# Tuning a minibinder against a YCII-related protein

The target is a YCII-related domain-containing protein from Micrococcaceae: MSIFAVEYVYGPEAEEARVEHRPKHREWLAALAEAEVVLASGPYADGAGALLIINAADEAAVQELISQDPMTVGGGVTGLKISGWDPVIGQLSKYVG

The starting design is an 83-residue minibinder: QSYLVKLFKILLRLLRKMEKEGITEKDRRTFKIIFNYSSATYKRKAREAEENPNVSKEVKEEIREEKRVFKEVIKMRKKVLGQ

Here is the predicted structure of the unmutated complex.
Amino acid sequence: MSIFAVEYVYGPEAEEARVEHRPKHREWLAALAEAEVVLASGPYADGAGALLIINAADEAAVQELISQDPMTVGGGVTGLKISGWDPVIGQLSKYVG
Amino acid sequence: QSYLVKLFKILLRLLRKMEKEGITEKDRRTFKIIFNYSSATYKRKAREAEENPNVSKEVKEEIREEKRVFKEVIKMRKKVLGQ
């Protein structure tokens, strides 16, 4: 089990798509948070992107998950970075296995 | 307990709730979201294991248990949701 930091880039050209799909995107996040698949998620304060902290078996599982995100499917995400992340300090350290 | 077995048990708990208390649209959508992710993840893991001749006994045993619980989710989904 591993933790991943997923960064969405929110390019200005896709703002209408994001507004349209944000309610379903938030519902999708809430369901996965209930299952402890999404451990934290939120937009950056400057609005240029979002951070998702994901508990998954591997990067392939992360890519599968993201492919189902209404924000991604709806064209609201204009860039993506997936990083393995080791939360050795802090309240998320309980997920380091 | 494997990550996927935990997800499948969450799905079973949600189906039992819906059977006992009635189906809400929120619960139906929550079920679908978790199911789509967990089933796709399981199917990929199982396929990759079939393609790898060096899969350990421990991984094979894990996938066998995941399959058993997944089948239970499918059976109960049909019973509760008609799907």
């Amino acid at each position: 089990m591993s933790i991943f930091a997923v960064e969405y880039v929110y390019g200005p050209e896709a703002e209408e798509a994001r507004v349209e799909h944000r309610p379903k995107h938030r519902e999708w996040l809430a369901a996965l948070a209930e299952a402890e698949v999404v451990l934290a998620s939120g937009p950056y304060a400057d609005g240029a992107g979002a951070l998702l902290i994901i508990n998954a078996a591997d990067e392939a599982a992360v890519q599968e998950l993201i492919s189902q995100d209404p924000m991604t499917v709806g064209g609201g995400v204009t860039g993506l970075k997936i990083s393995g992340w080791d939360p050795v300090i802090g309240q998320l350290s309980k997920y380091v296995g | 307990q494997s990550y996927l077995v935990k997800l499948f048990k969450i799905l079973l708990r949600l189906l039992r709730k819906m059977e006992k208390e009635g189906i809400t649209e929120k619960d139906r959508r929550t079920f679908k979201i978790i199911f789509n992710y967990s089933s796709a993840t399981y199917k990929r893991k199982a396929r990759e294991a079939e393609e790898n001749p060096n899969v350990s006994k421990e991984v094979k045993e894990e996938i066998r248990e995941e399959k058993r619980v997944f089948k239970e989710v499918i059976k109960m989904r049909k019973k509760v949701l008609g799907q």

Every structure and binding effect here is a computed estimate, not a measurement.

The site spans two target helices, one carrying Glu27, Trp28, Ala31, Leu32 and Ala35, the other Ala60, Ala61, Glu64, Leu65 and Gln68. Nearby lie the target's strand residue Asn55 and loop residues Met1, Val37 and Asp58. The binder meets this surface with its first two helices. Each trial makes one mutation in the working design, the best version so far.

## 1. Y3F

Tyr3, on the binder's first helix, rests against target Met1 and Asn55 and hydrogen-bonds to the Asn55 backbone. The Y3F variant is predicted to bind about as well as the working design. Phenylalanine loses the bond but touches target Met1 and Val37, which may compensate here. Tyr3 stays.

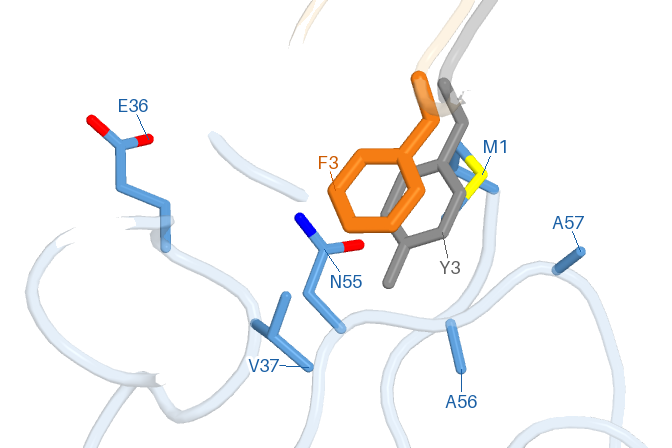
Y3F beside target Met1, Val37 and Asn55, with the old side chain gray, the new one orange and the target's residues blue. These views use one predicted model apiece and draw its polar contacts as dashes; the text counts only contacts that most of the models share.

## 2. R29E

Arg29, on the binder's second helix, forms a salt bridge with target Glu27. Swapping in glutamate leaves modelled binding about the same. Glu29 hardly reaches Glu27, suggesting that the bridge contributes little. Arg29 stays.

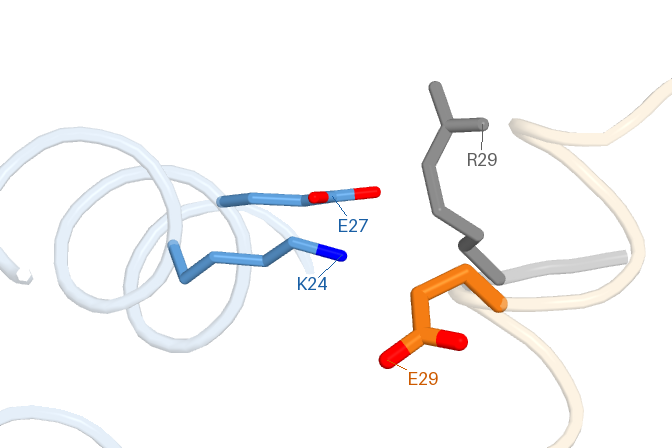
R29E with target Lys24 and Glu27.

## 3. T30S

Binder Thr30 sits against target Ala31. With serine, predicted engagement is comparable to the working design's. That contact fades while binder Tyr37 picks up target Ala61, possibly an even trade. Threonine is retained.

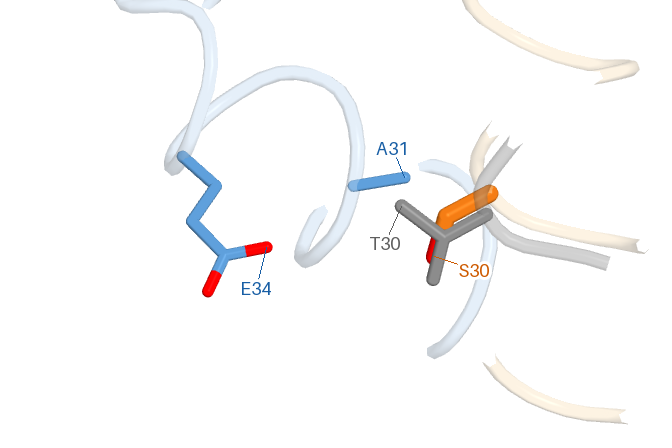
T30S near target Ala31 and Glu34.

## 4. Y37Q

Tyr37, on the binder's second helix, lies against target Val37 and Leu65. Y37Q brings a predicted loss of affinity and is dropped. No reliable pose emerges, but a polar amide is plausibly a poor substitute for a ring on this hydrophobic patch.

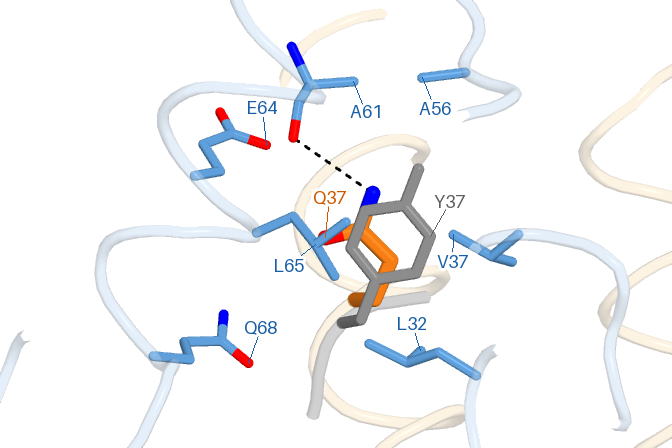
Y37Q with target Leu32, Val37 and Leu65.

## 5. N36S

Binder Asn36 only grazes target Gln68. The N36S variant is expected to be about as good a binder as the working design. Serine hydrogen-bonds to Gln68, but such a bond may gain little over bonding to water. Asn36 stays.

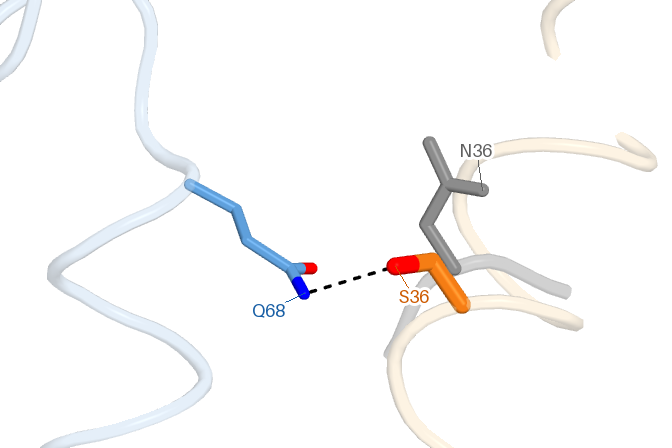
N36S beside target Gln68.

## 6. I34Y

Binder Ile34 contacts target Ala35. Introducing tyrosine severely impairs predicted binding, so isoleucine remains. The variant cannot be placed with confidence; perhaps the long ring finds no room so near the target helix.

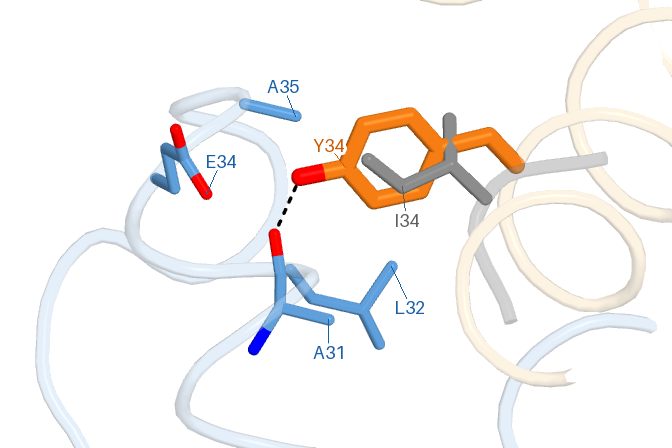
I34Y with target Ala31, Leu32 and Ala35.

## 7. Y37E

Glutamate replaces binder Tyr37, whose ring covers target Val37 and Leu65. Computed engagement is reduced, and tyrosine stays. As with glutamine, there is no dependable pose. Both results suggest that this patch prefers a broad nonpolar face to a polar group, charged or not.

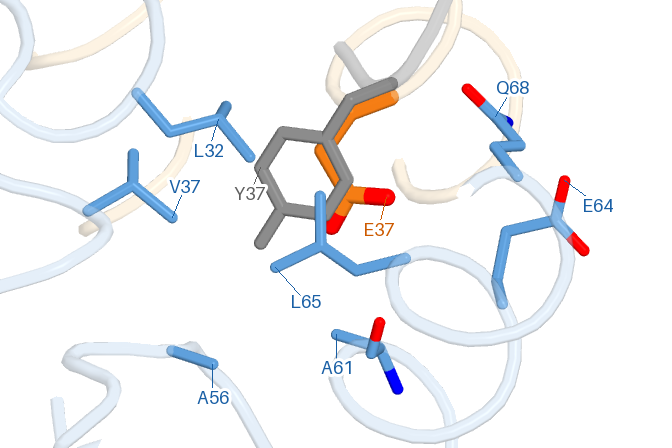
Y37E with target Val37, Glu64 and Leu65.

## 8. K6R

Lys6, on the binder's first helix, has no consistent contact with the target. K6R yields a predicted affinity gain and joins the working design. Arg6 hydrogen-bonds to the backbone of target Ala35. Its longer reach and multiple donor groups probably help it catch a carbonyl that lysine misses.

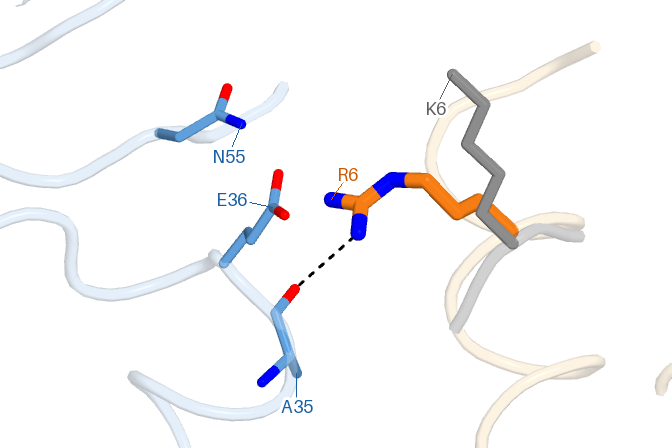
K6R near target Ala35, Glu36 and Asn55.

## 9. I33W

Ile33, on the binder's second helix, nestles against target Trp28, Ala31 and Leu32. The I33W variant is predicted to be a far stronger binder and is carried forward.

Trp33 spreads across target Glu27, Trp28, Gln68 and Pro70, with a backbone hydrogen bond linking it to Gln68. Nearby, binder Asn36 now touches and hydrogen-bonds to Gln68, binder Arg29 shifts its packing from target Glu27 to Lys24, and binder Ile34 eases off target Ala35. The likely advantage is that the large indole ring bridges both target helices.

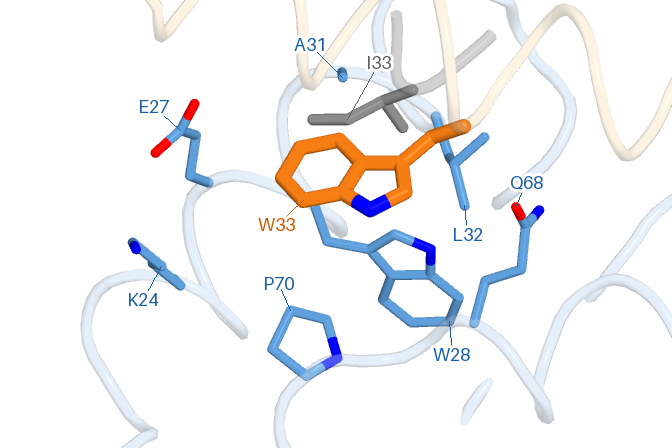
I33W among target Glu27, Trp28, Gln68 and Pro70.

## 10. I34V

Binder Ile34 now only brushes target Ala31, Leu32 and Ala35. Trimming it to valine weakens modelled binding, so isoleucine stays. Val34 just reaches Leu32, while target Gln68 loses its bond with binder Trp33 and its packing with binder Asn36. Taken with I34Y, this suggests that isoleucine is a well-sized spacer that positions its neighbors.

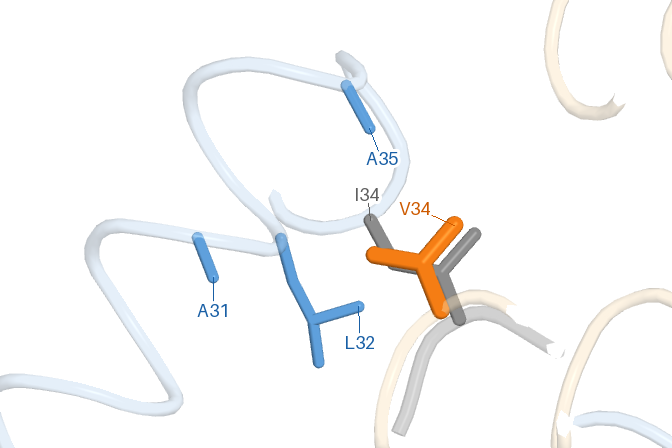
I34V with target Ala31, Leu32 and Ala35.

## 11. Y3W

Tryptophan replaces binder Tyr3, which touches target Met1 and bonds to the Asn55 backbone. Predicted affinity falls, and the mutation is dropped. Trp3 contacts target Met1, Glu36, Val37 and Asn55, while binder Tyr37 takes over the bond to Asn55. Wider coverage apparently does not replace tyrosine's fit.

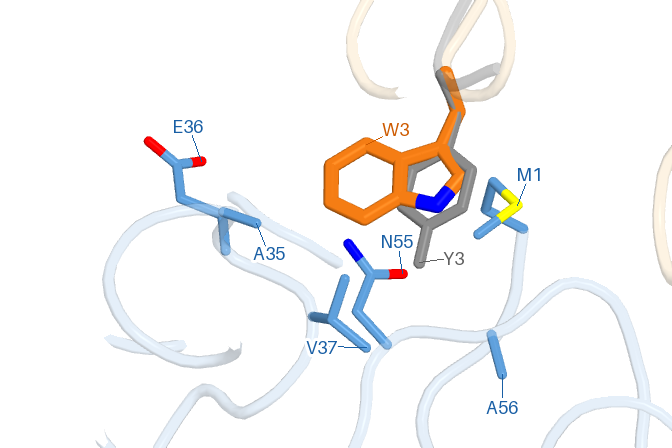
Y3W among target Met1, Glu36, Val37 and Asn55.

## 12. Y3F

Y3F again removes the hydroxyl from binder Tyr3 beside target Met1 and Asn55, now with Arg6 and Trp33 in the binder. This variant is predicted to bind more weakly than the working design and is set aside.

Phe3 meets target Met1, Glu36 and Val37, and the Asn55 bond again passes to binder Tyr37. The contacts do not clearly explain the difference from trial 1. Tyr3's own bond may matter more once the rest of the interface has changed.

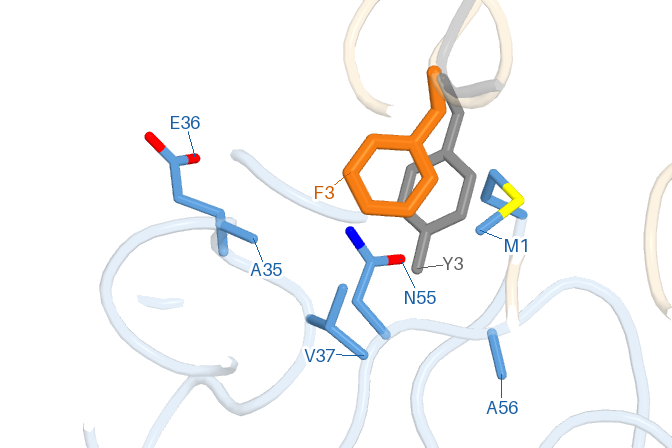
Y3F with target Met1, Glu36, Val37 and Asn55.

## 13. R44W

Arg44, further along the binder's second helix, makes a salt bridge with target Asp58 and leans on Ala60. Substituting tryptophan sharply impairs predicted binding, so arginine stays. The binder adopts a different pose, with Trp44 on target Lys24, Glu27, Trp28, Gln68 and Pro70. That is the patch Trp33 held, so a second tryptophan may compete for it once the salt bridge is gone.

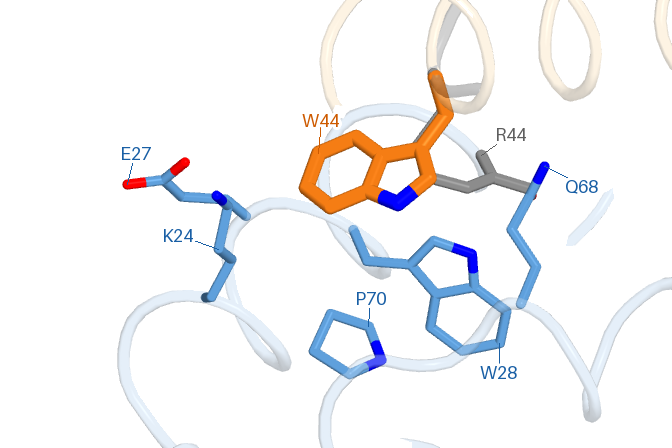
R44W with target Lys24, Glu27, Trp28, Gln68 and Pro70, the old binder laid onto the new pose.

## 14. W33L

Binder Trp33 stretches from target Glu27 and Trp28 to Gln68 and Pro70. With leucine, computed engagement is greatly reduced, and tryptophan is kept. Leu33 contacts only target Trp28 and Leu32, while binder Asn36 and Ala40 lose their packing against target Gln68 and Glu64. Leucine seems too small to hold both helices.

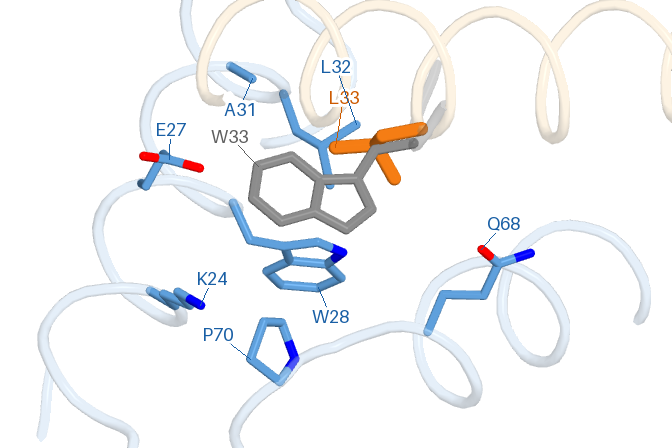
W33L among target Trp28, Leu32, Gln68 and Pro70.

## 15. R44Y

Tyrosine replaces binder Arg44 beside target Asp58 and Ala60. The result is a predicted affinity loss, so Arg44 remains. Tyr44 scarcely reaches Asp58. Neither aromatic tried here can form the salt bridge, which points to a role for the positive charge.

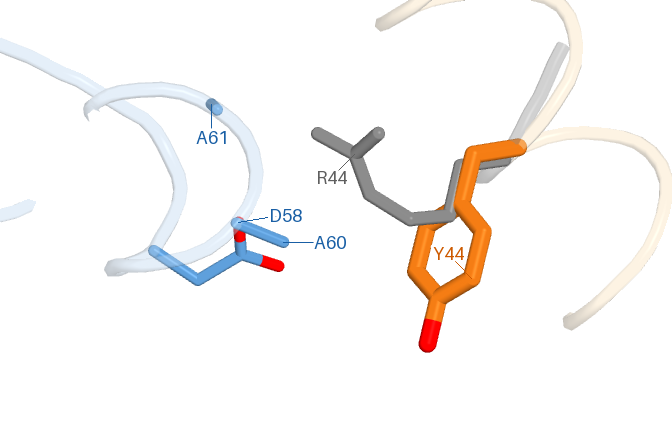
R44Y near target Asp58, Ala60 and Ala61.

## 16. Y3A

Y3A strips binder Tyr3 of the ring that lies against target Met1 and Asn55. The variant is expected to be the weaker binder and is not kept. Ala3 retains only Met1, presumably being too short to reach Asn55.

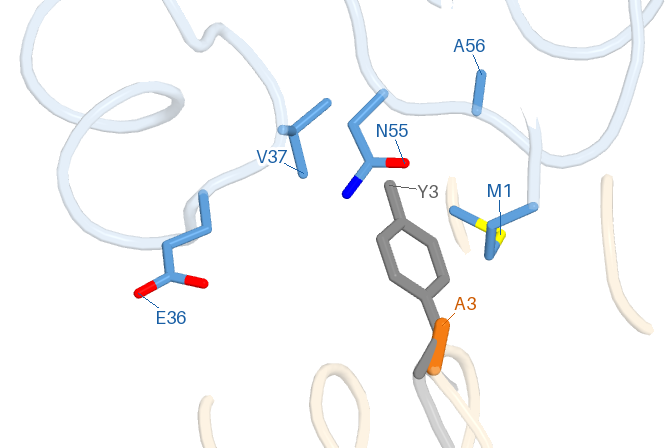
Y3A with target Met1 and Asn55.

## 17. W33M

Methionine takes the place of binder Trp33, which contacts target Glu27, Trp28, Gln68 and Pro70. The swap greatly weakens modelled binding and is rejected. There is no trustworthy pose to inspect, but like leucine and isoleucine, methionine lacks the broad, flat surface this patch appears to favor.

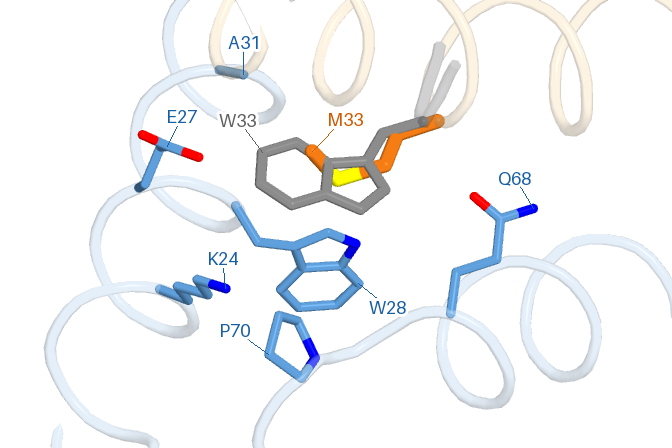
W33M with target Glu27, Trp28, Gln68 and Pro70.

## 18. Y3M

Methionine replaces binder Tyr3, the partner of target Met1 and Asn55. Predicted engagement is reduced, so tyrosine stays. Binder Met3 touches target Met1, Val37 and Asn55 but, like every replacement here, lacks the backbone hydrogen bond. In this working design, packing alone seems insufficient.

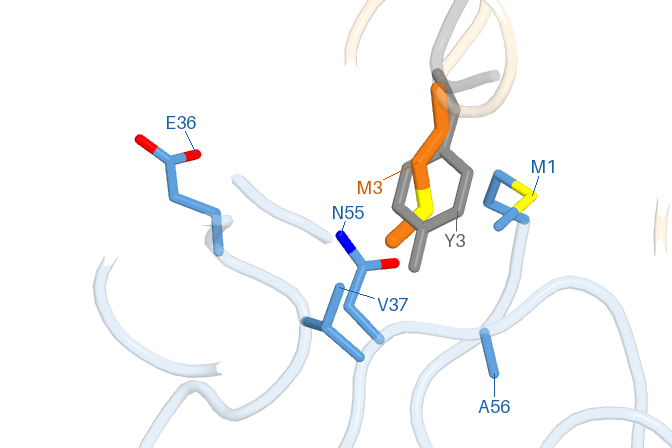
Y3M among target Met1, Val37 and Asn55.

## 19. T41V

Thr41, on the binder's second helix, lightly skims target Ala57 and Ala61. T41V gives a predicted affinity gain and is adopted. Val41 settles against Ala61, although binder Asn36 loses its contacts with target Gln68. Valine keeps threonine's branched shape but trades a hydroxyl for a methyl, probably a better match for the nonpolar alanine.

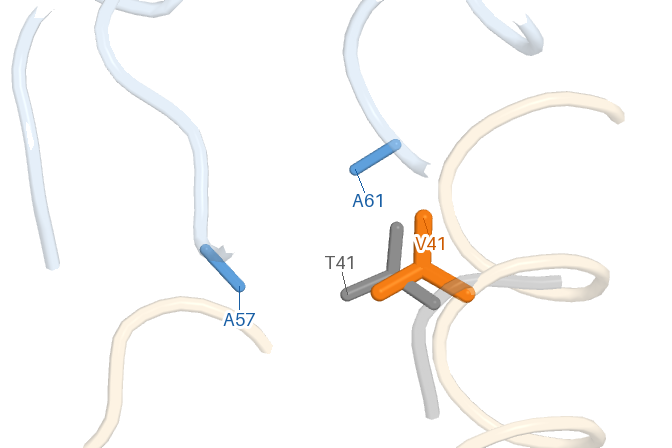
T41V beside target Ala57 and Ala61.

## What this target wants

The best design combines K6R/I33W/T41V and is predicted to bind far better than the start, with a confidently modelled interface.

Its sequence is: QSYLVRLFKILLRLLRKMEKEGITEKDRRTFKWIFNYSSAVYKRKAREAEENPNVSKEVKEEIREEKRVFKEVIKMRKKVLGQ

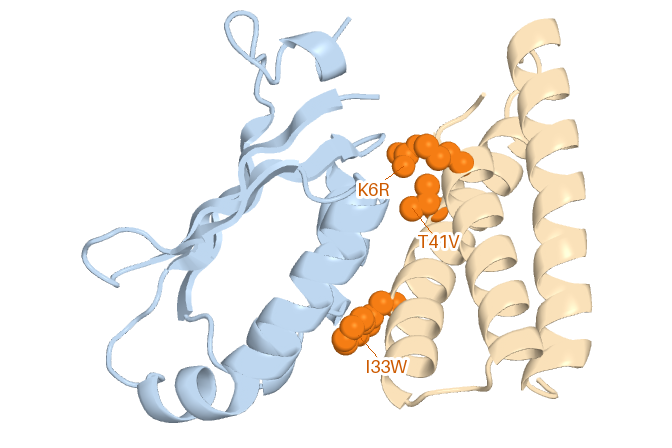
The final complex, target pale blue and binder pale orange, with side chains that differ from the start as orange spheres.

Above all, the predictions favor tryptophan at binder position 33, spanning target Trp28 and Gln68. Along the same binder helix, they prefer isoleucine at 34, tyrosine at 37 over target Val37 and Leu65, valine at 41 against target Ala61, and arginine at 44 paired with target Asp58. On the first helix, they favor side chains that hydrogen-bond to the target's backbone: Tyr3 to Asn55 and Arg6 to Ala35.

Binder positions 29, 30 and 36 look more forgiving, though each sees only one substitution, made in the starting design. The predictions argue against smaller nonaromatic residues at 33, polar replacements for the ring at 37, larger or smaller side chains at 34, aromatics at 44, and replacing Tyr3 once Arg6 and Trp33 are in place.